The target was a DUF6504 domain-containing protein from a Bacillota bacterium, possibly a single domain of the full protein. Its binding site lay mostly on β-strands, with a few loop residues, and mixed aromatic and aliphatic side chains with polar and charged ones.

Target sequence: MVEKIDEPVDVMAAFFGGRLVPRLFKWHGRRYAVKEVTSMWTDLEGQFRRYFYAVTTDAPNLYELVFSTKDLRWLLIKIYFD

Starting antibody Fv: VH: QVQLVQSGAEVKKPGASVKVSCKASGYTFTDYAIHWVRQAPGQGLEWMGWINPNVGDTNYAQKFQGRVTMTRDTSISTAYMELSRLRSDDTAVYYCARALSGRDYLYSRIMGYWGQGTLVTVSS VL: DIQMTQSPSSLSASVGDRVTITCRASQSIYSALNWYQQKPGKAPKLLIYAASSLQSGVPSRFSGSGSGTDFTLTISSLQPEDFATYYCQQTVRLPFTFGQGTKVEIK

Predicted starting complex, target first:
């Protein structure tokens, strides 16, 4: 089951090798440590790039995050339930 | 009506290159990812890679890295897949496919609409 | 790469039968699984996405289930037009690999 969330989240991210990599996010009072970015994608919304990340965490689900360069904000957009 | 019309069949010798075209119509070309998939005769489907037409960014299956180039020409709504250093086991039908939806990462990974296929035969 | 293994490789069934095709991933793909139908000489057609979501225009006799590593495509009452090869595909991790296919033949 895939659930659409589309909620703002707080993200701790790092720049490594000129790439923005999410390391941890907080959602509904829980901290989720990112174990692996399994895939990435970019698109344009107008002139602003968005960066999509599918991540595994210490929880059993797959999480999709997006970072928008328009407003410099992160959203949790989808959860893929196991 | 979404249509993807591919270029015609090709016969190539080993060592050559082939460039297959995929002309899109019925939608805003730059909004939707284009995937490339091949199928050897009597065999299953093999994902080769995809391109985001608005930025030109690509991801290729590792197997094809270094031999495949995916491009597009937005002025004529056409995607291209070029495969170099052809061998006989590259004989296949090559398909382009458009993403199910354009503004969603989940749906970009789903191949909703397919071209008719292009047979590429590699023989000496 | 994530390996996708379908079972069976082929099957024969009669019109009206319930047909079940399974797809197993070598590691968890959560619910990121698509099913396609391909008839001879034709391009594949999307049936199911996100494990269980039915594509528009696909008959309701088709259904998908599963998550994690084990997935099932079910045809509740096989029709003559369902004579085709069926493929699963994962979309969690590049490359977005397909299963080897399951050929469904009418007895």
């Amino acid at each position: 089951m895939v659930e659409k969330i589309d909620e703002p989240v707080d993200v701790m991210a790092a720049f490594f090798g000129g790439r923005l990599v999410p390391r941890l996010f907080k959602w509904h009072g829980r901290r989720y440590a990112v174990k692996e970015v399994t895939s990435m994608w970019t698109d344009l919304e107008g002139q602003f790039r968005r960066y999509f990340y599918a991540v595994t965490t210490d929880a059993p689900n797959l999480y999709e995050l997006v970072f928008s360069t328009k407003d410099l904000r992160w959203l949790l957009i989808k959860i893929y339930f196991d | 009506q979404v249509q993807l019309v591919q270029s015609g069949a090709e016969v190539k010798k080993p060592g050559a290159s082939v460039k297959v075209s995929c002309k899109a119509s019925g939608y805003t070309f730059t909004d939707y990812a284009i995937h490339w998939v091949r199928q050897a005769p009597g065999q299953g489907l093999e994902w080769m890679g995809w391109i985001n037409p608005n930025v030109g960014d690509t991801n290729y299956a590792q197997k094809f890295q270094g031999r495949v180039t995916m491009t597009r020409d937005t002025s004529i709504s056409t995607a291209y897949m070029e495969l170099s250093r052809l061998r006989s086991d590259d004989t296949a039908v090559y398909y382009c496919a458009r993403a199910l939806s354009g503004r969603d990462y989940l749906y970009s990974r789903i191949m909703g609409y397919w071209g008719q296929g292009t047979l590429v035969t590699v023989s000496s | 790469d994530i390996q996708m293994t379908q079972s069976p490789s082929s099957l024969s069934a009669s019109v009206g039968d319930r047909v079940t095709i399974t797809c197993r991933a070598s590691q968890s793909i959560y619910s990121a699984l698509n099913w396609y139908q391909q008839k001879p000489g034709k391009a594949p057609k999307l049936l199911i996405y996100a494990a269980s979501s039915l594509q528009s225009g696909v008959p309701s006799r088709f259904s998908g289930s599963g998550s994690g590593t084990d997935f099932t495509l079910t045809i509740s009452s096989l029709q003559p037009e369902d004579f085709a090869t069926y493929y699963c595909q994962q979309t969690v991790r590049l490359p977005f690999t397909f299963g080897q296919g399951t050929k469904v033949e009418i007895k």

All structures and binding outcomes here were computed, and none was measured. H: and L: mark the binder's heavy and light chains, and unprefixed residues belong to the target. Numbering is sequential along each chain rather than by an antibody scheme. Each variant was made from the best design so far, called the parent.

H:V55I lengthened a CDR-H2 valine that lay against L44 and R49. The mutant was predicted to bind about as well as the parent, which was retained. Isoleucine touched T42 and L44, while nearby H:D57 lost its hydrogen bond to T42 and its salt bridge to R49. This part of the interface seemed to tolerate some rearrangement.

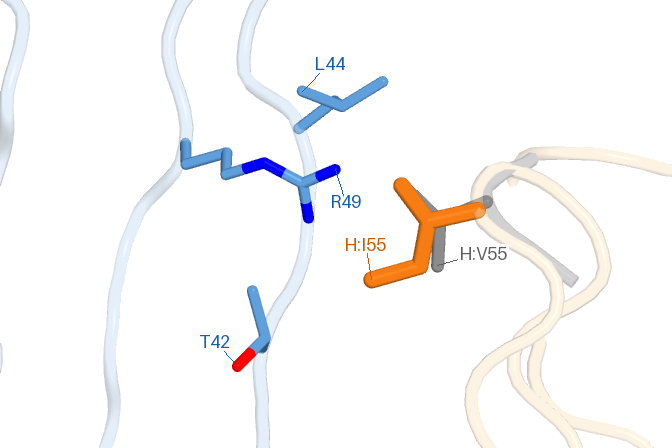
H:V55I beside T42, L44 and R49, with the old side chain in gray, the new one in orange and target residues in blue. Dashes in these pictures mark polar contacts in a single prediction; the description keeps to bonds found in a majority of the models.

L:Y30N replaced a CDR-L1 tyrosine that rested on N61, L62, Y80 and D82. With it, the binder was predicted to grip the target far worse, and it was dropped. No reliable bound structure emerged, but a small amide probably could not cover the patch that the ring had covered.

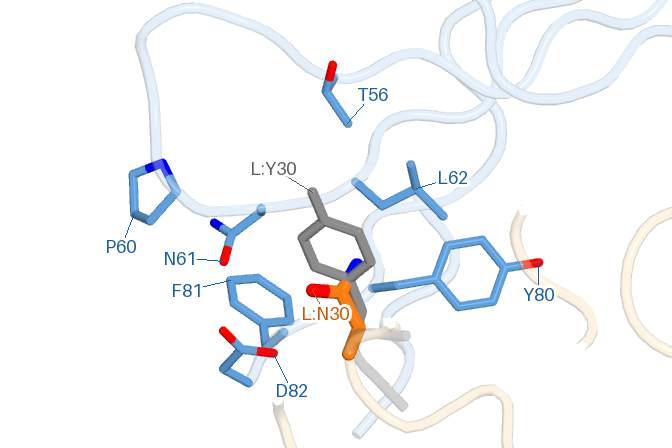
L:Y30N near N61, L62, Y80 and D82.

H:R109I changed a CDR-H3 arginine that formed a salt bridge with E64 and a hydrogen bond with Y80. The model indicated a much weaker interface, so arginine stayed. The variant could not be placed with confidence. Isoleucine can make neither bond, and may have left E64 without a charged partner.

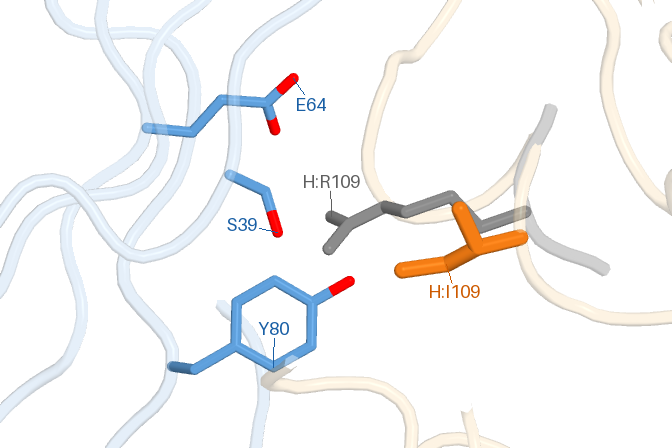
H:R109I with S39, E64 and Y80.

L:L94E replaced a CDR-L3 leucine that only grazed T38. With it applied, predicted binding was enhanced, and this variant became the parent. The glutamate made a backbone-to-backbone hydrogen bond with T38, and both lay against and hydrogen-bonded to S39. H:N59 gained a bond to the M40 backbone and H:Y105 reached Y53 and A54, although the bonds from H:D57 to T42 and from L:V92 to S39 were lost. A polar residue apparently suited this hydroxyl-bearing strand better than leucine.

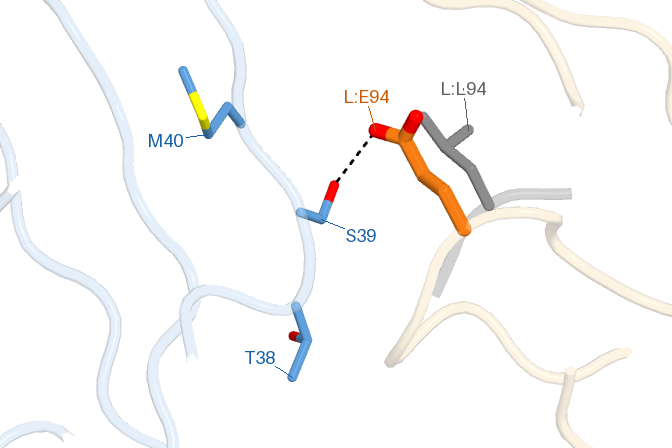
L:L94E alongside T38, S39 and M40.

L:R93K exchanged the adjacent arginine, which paired with E36 and touched T38. Incorporating it was expected to boost affinity, and it was carried forward. Lysine kept the salt bridge and the T38 contact, and also lay against E36. Its smaller charged group may have fitted more easily, though such similar contacts explained little.

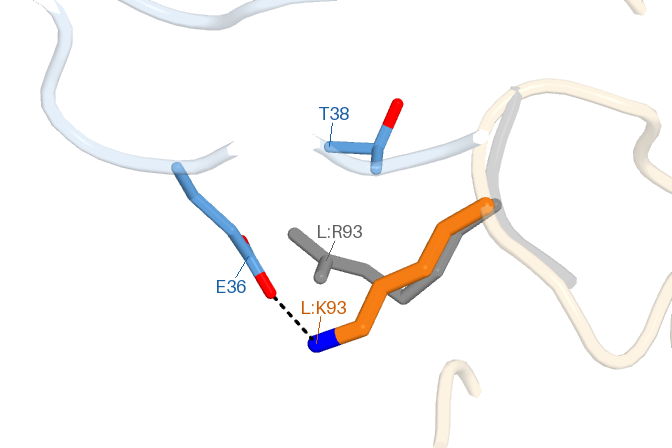
L:R93K next to E36 and T38.

L:V92L enlarged a CDR-L3 valine whose side chain met L62 and whose backbone hydrogen-bonded to T38. The mutant was predicted to bind far less avidly than the parent and was set aside. Its binding geometry was uncertain. The longer side chain might have crowded L62 and pushed the loop away from T38.

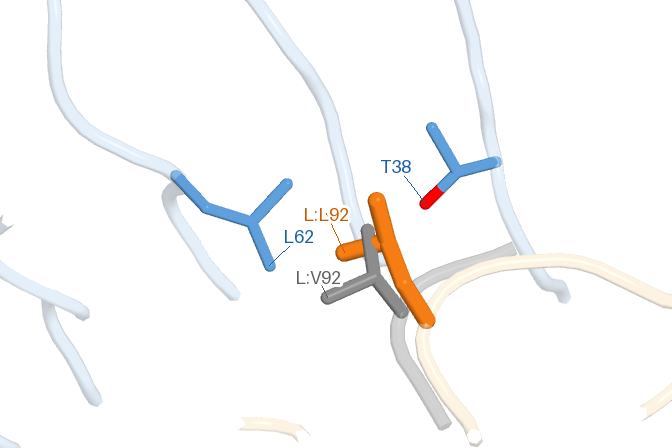
L:V92L with T38 and L62.

H:D57R+L:Y30I reversed the charge of the CDR-H2 aspartate paired with R49, and replaced the tyrosine lying on N61, L62, Y80, F81 and D82. With both, the binder's modelled grip was far worse, and neither was kept. There was no trustworthy complex to inspect. Repulsion from R49 and loss of the ring were both plausible, and could not be separated.

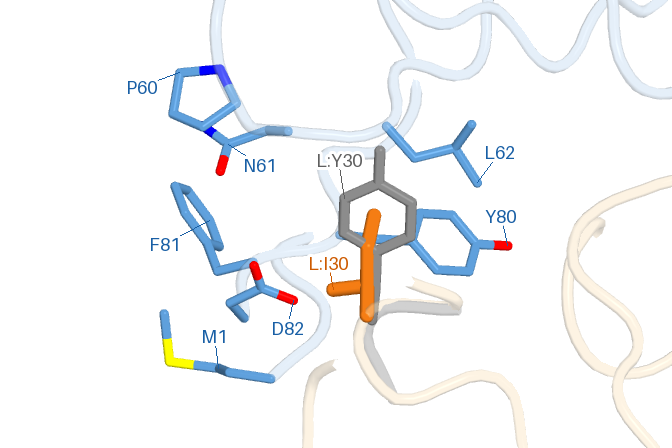
L:Y30I, with the variant laid onto the earlier design's pose, near N61, L62, Y80, F81 and D82.

H:D104E lengthened the CDR-H3 aspartate that formed a salt bridge with K78. According to the model, this weakened the interface, so the parent stood. Glutamate still paired with K78, but neighbouring H:Y105 lost contact with Y53. Accommodating the extra methylene may have shifted the loop, even though the charge was conserved.

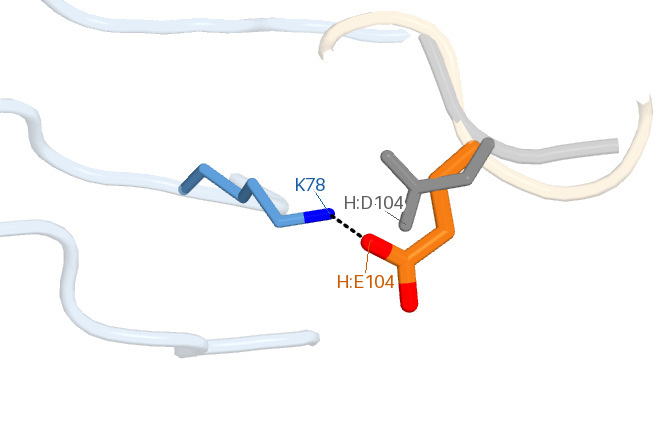
H:D104E beside K78.

H:R109Y put an aromatic residue in place of the arginine bonded to E64 and Y80. With it applied, computed binding was greatly reduced, and it was discarded. Modelling gave no dependable arrangement of the partners. Tyrosine offers bulk and a hydroxyl but, like isoleucine, no positive charge, which suggested that the salt bridge mattered.

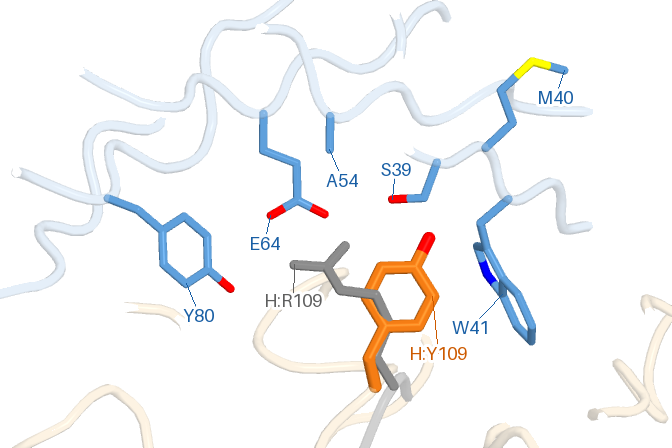
H:R109Y among S39, W41, E64 and Y80.

H:S108Y+L:Y30W enlarged both a CDR-H3 serine that brushed W41 and the tyrosine on the patch around L62 and Y80. Incorporating the pair was predicted to reduce affinity sharply, and the parent was kept. H:Y108 lay against W41, while L:W30 retained most of the patch, reached T56 and hydrogen-bonded to the P60 backbone. However, H:Y105 lost packing against S39 and Y53, as did L:E94 against S39. The bulk of either ring may have disturbed the fit elsewhere.

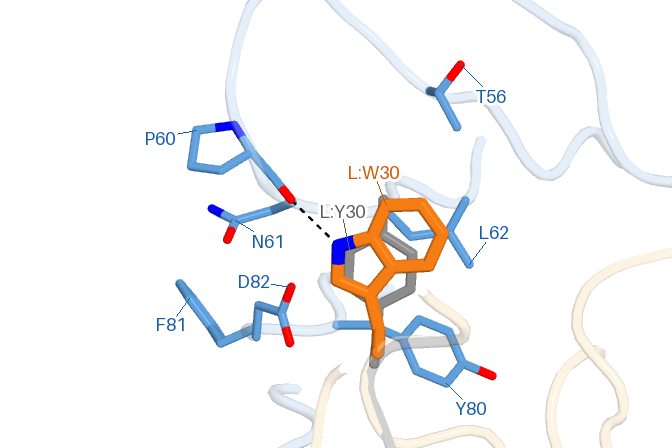
L:Y30W with T56, P60, N61, L62, Y80 and D82.

H:N52Y+H:D104P changed a CDR-H2 asparagine that touched W41 and hydrogen-bonded to the T42 backbone, along with the aspartate paired with K78. The double mutant was expected to bind far less avidly and was not retained. H:Y52 scarcely reached T42, H:P104 had no consistent target contact, and H:Y105 lost its hydrogen bonding to S39. Lost polar bonds or proline's constraint on the loop could have been responsible.

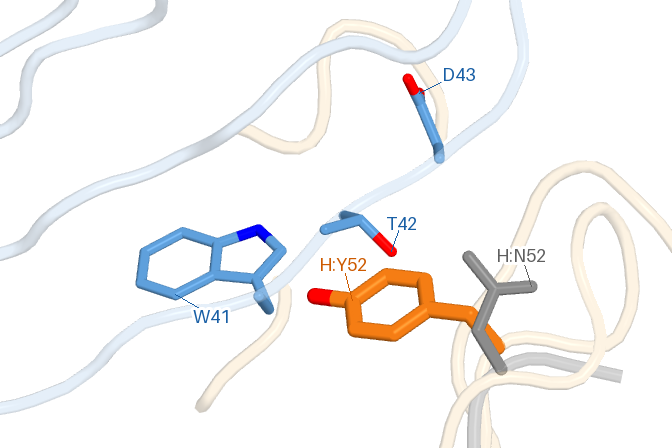
H:N52Y near W41, T42 and D43.

H:L106T+L:S31D replaced a CDR-H3 leucine resting on K78 and Y80, and a CDR-L1 serine hydrogen-bonded to the M1 backbone. With these, the binder was predicted to grip better, and both entered the parent. Threonine kept the leucine's contacts and added hydrogen bonds to E64, K78 and Y80. Aspartate kept the M1 bond and also lay against that residue, while L:Y30 gained a bond to the P60 backbone. A hydroxyl among polar groups was a plausible benefit, but neither mutation was tested alone.

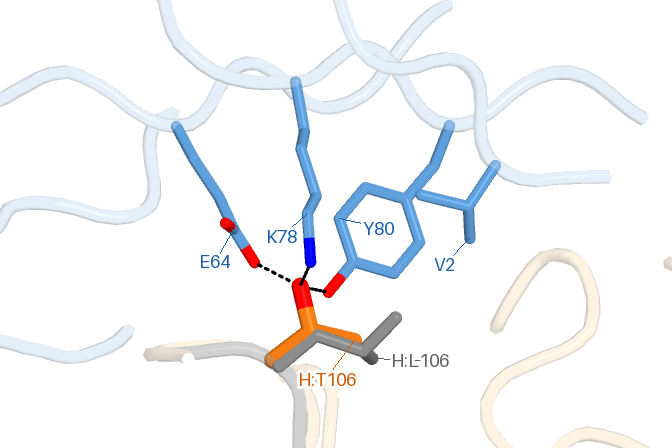
H:L106T with V2, E64, K78 and Y80.

L:K93H replaced the lysine that lay against E36 and T38 and formed a salt bridge with E36. In the model, interface strength stayed about the same, so lysine remained. Histidine touched both residues and hydrogen-bonded to E36, and L:Y30 picked up contact with D82. A salt bridge therefore seemed dispensable here when another polar contact took its place.

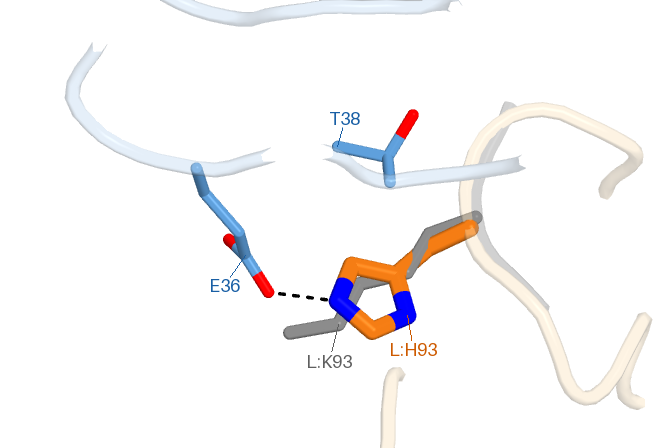
L:K93H beside E36 and T38.

H:V55P+H:T106I altered the valine touching T42, D43, L44 and R49, and the threonine bonded to E64, K78 and Y80. With both applied, predicted binding was reduced, and the parent was unchanged. Proline lost the T42 contact. Isoleucine touched V2, K78 and Y80 without hydrogen bonding, and H:Y105 traded packing against A54 for M40. This was consistent with a useful hydroxyl at H:106, though proline could also have contributed.

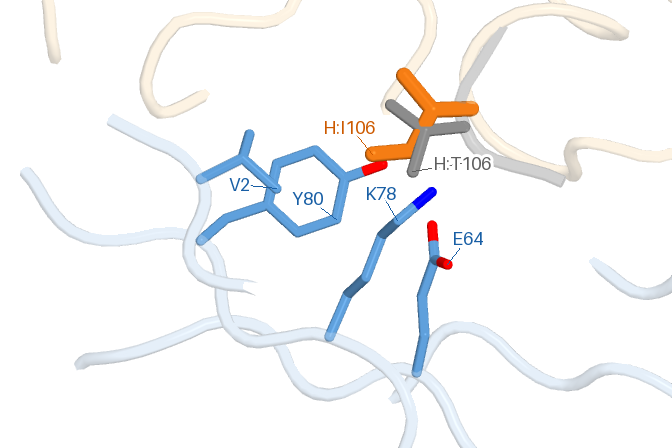
H:T106I near V2, E64, K78 and Y80.

L:Y30T replaced the tyrosine that now bonded to the P60 backbone and covered N61, L62, Y80 and F81. Incorporating it was expected to cut affinity greatly, and it was rejected. No convincing bound orientation was found. Threonine has a hydroxyl too, but probably lacked the reach and flat surface needed here.

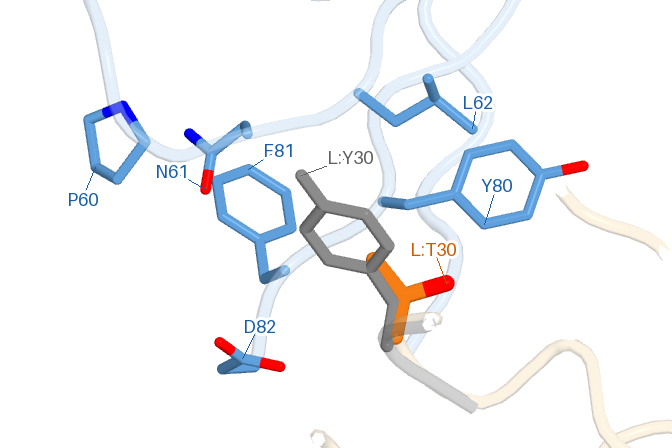
L:Y30T, with the variant superimposed on the earlier design's pose, beside P60, N61, L62, Y80 and F81.

H:V55T swapped the valine against T42, D43, L44 and R49 for a polar residue of similar shape. The mutant was predicted to bind much as the parent did, and valine stayed. Threonine hydrogen-bonded to T42 and kept the other contacts. The new bond may merely have repaid the cost of removing water from the hydroxyl.

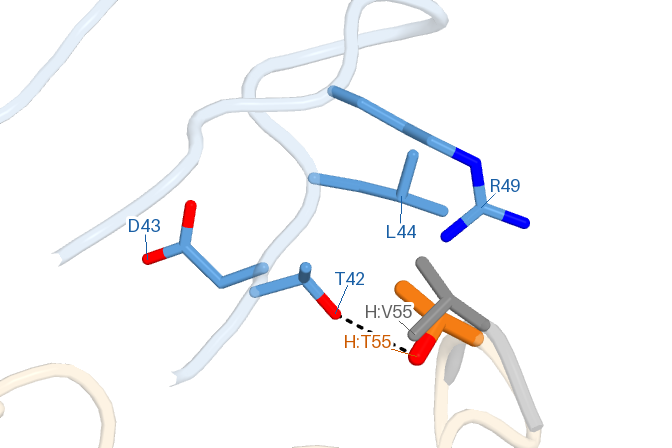
H:V55T with T42, D43, L44 and R49.

H:Y105K+H:Y107L replaced two CDR-H3 tyrosines. H:Y105 bonded to the S39 and A54 backbones and nestled among W41, F52, Y53, A54 and E64, whereas H:Y107 only skimmed K78. With this pair, the computed grip was far worse, and the parent was retained. Lysine touched W41 and F52 and formed a salt bridge with D43 but lost the backbone bonds, and leucine made no lasting contact. Losing the well-connected H:Y105 was the likelier cause, although that mutation was not isolated.

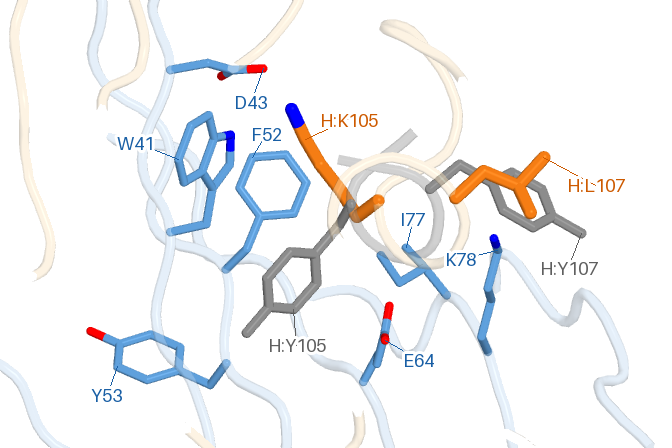
H:Y105K+H:Y107L among W41, D43, F52, Y53, E64 and K78.

The best design overall carried H:L106T+L:S31D+L:R93K+L:L94E. It was predicted to bind far better than the starting Fv, with moderate confidence in its modelled interface.

Final sequence: VH: QVQLVQSGAEVKKPGASVKVSCKASGYTFTDYAIHWVRQAPGQGLEWMGWINPNVGDTNYAQKFQGRVTMTRDTSISTAYMELSRLRSDDTAVYYCARALSGRDYTYSRIMGYWGQGTLVTVSS VL: DIQMTQSPSSLSASVGDRVTITCRASQSIYDALNWYQQKPGKAPKLLIYAASSLQSGVPSRFSGSGSGTDFTLTISSLQPEDFATYYCQQTVKEPFTFGQGTKVEIK

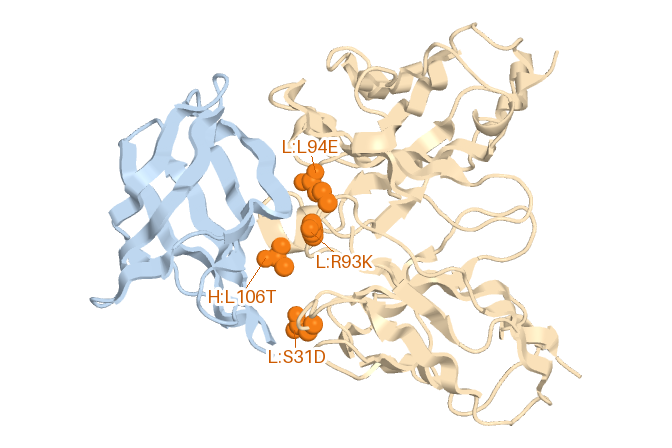
The final complex, with the target in pale blue, the binder in pale orange and side chains that differ from the start as orange spheres.

For this target, the predictions favored an interface built on tyrosine at L:30, covering the patch around L62 and Y80, and arginine at H:109, paired with E64. Tyrosine at H:105 near W41 and F52, and asparagine at H:52 against the T42 backbone, also appeared worth keeping, though that evidence came from double mutants. Length mattered at H:104 and L:92, where aspartate and valine were preferred to their longer relatives.

The predictions also favored polar side chains facing polar parts of the site: glutamate at L:94 beside S39, lysine or histidine at L:93 beside E36, and threonine at H:106 together with aspartate at L:31. H:55 accepted valine, isoleucine or threonine about equally. The changes to avoid were replacing L:Y30, removing the charge at H:109, lengthening L:V92 or H:D104, and the tested combinations that introduced prolines or larger rings, even when they made new contacts.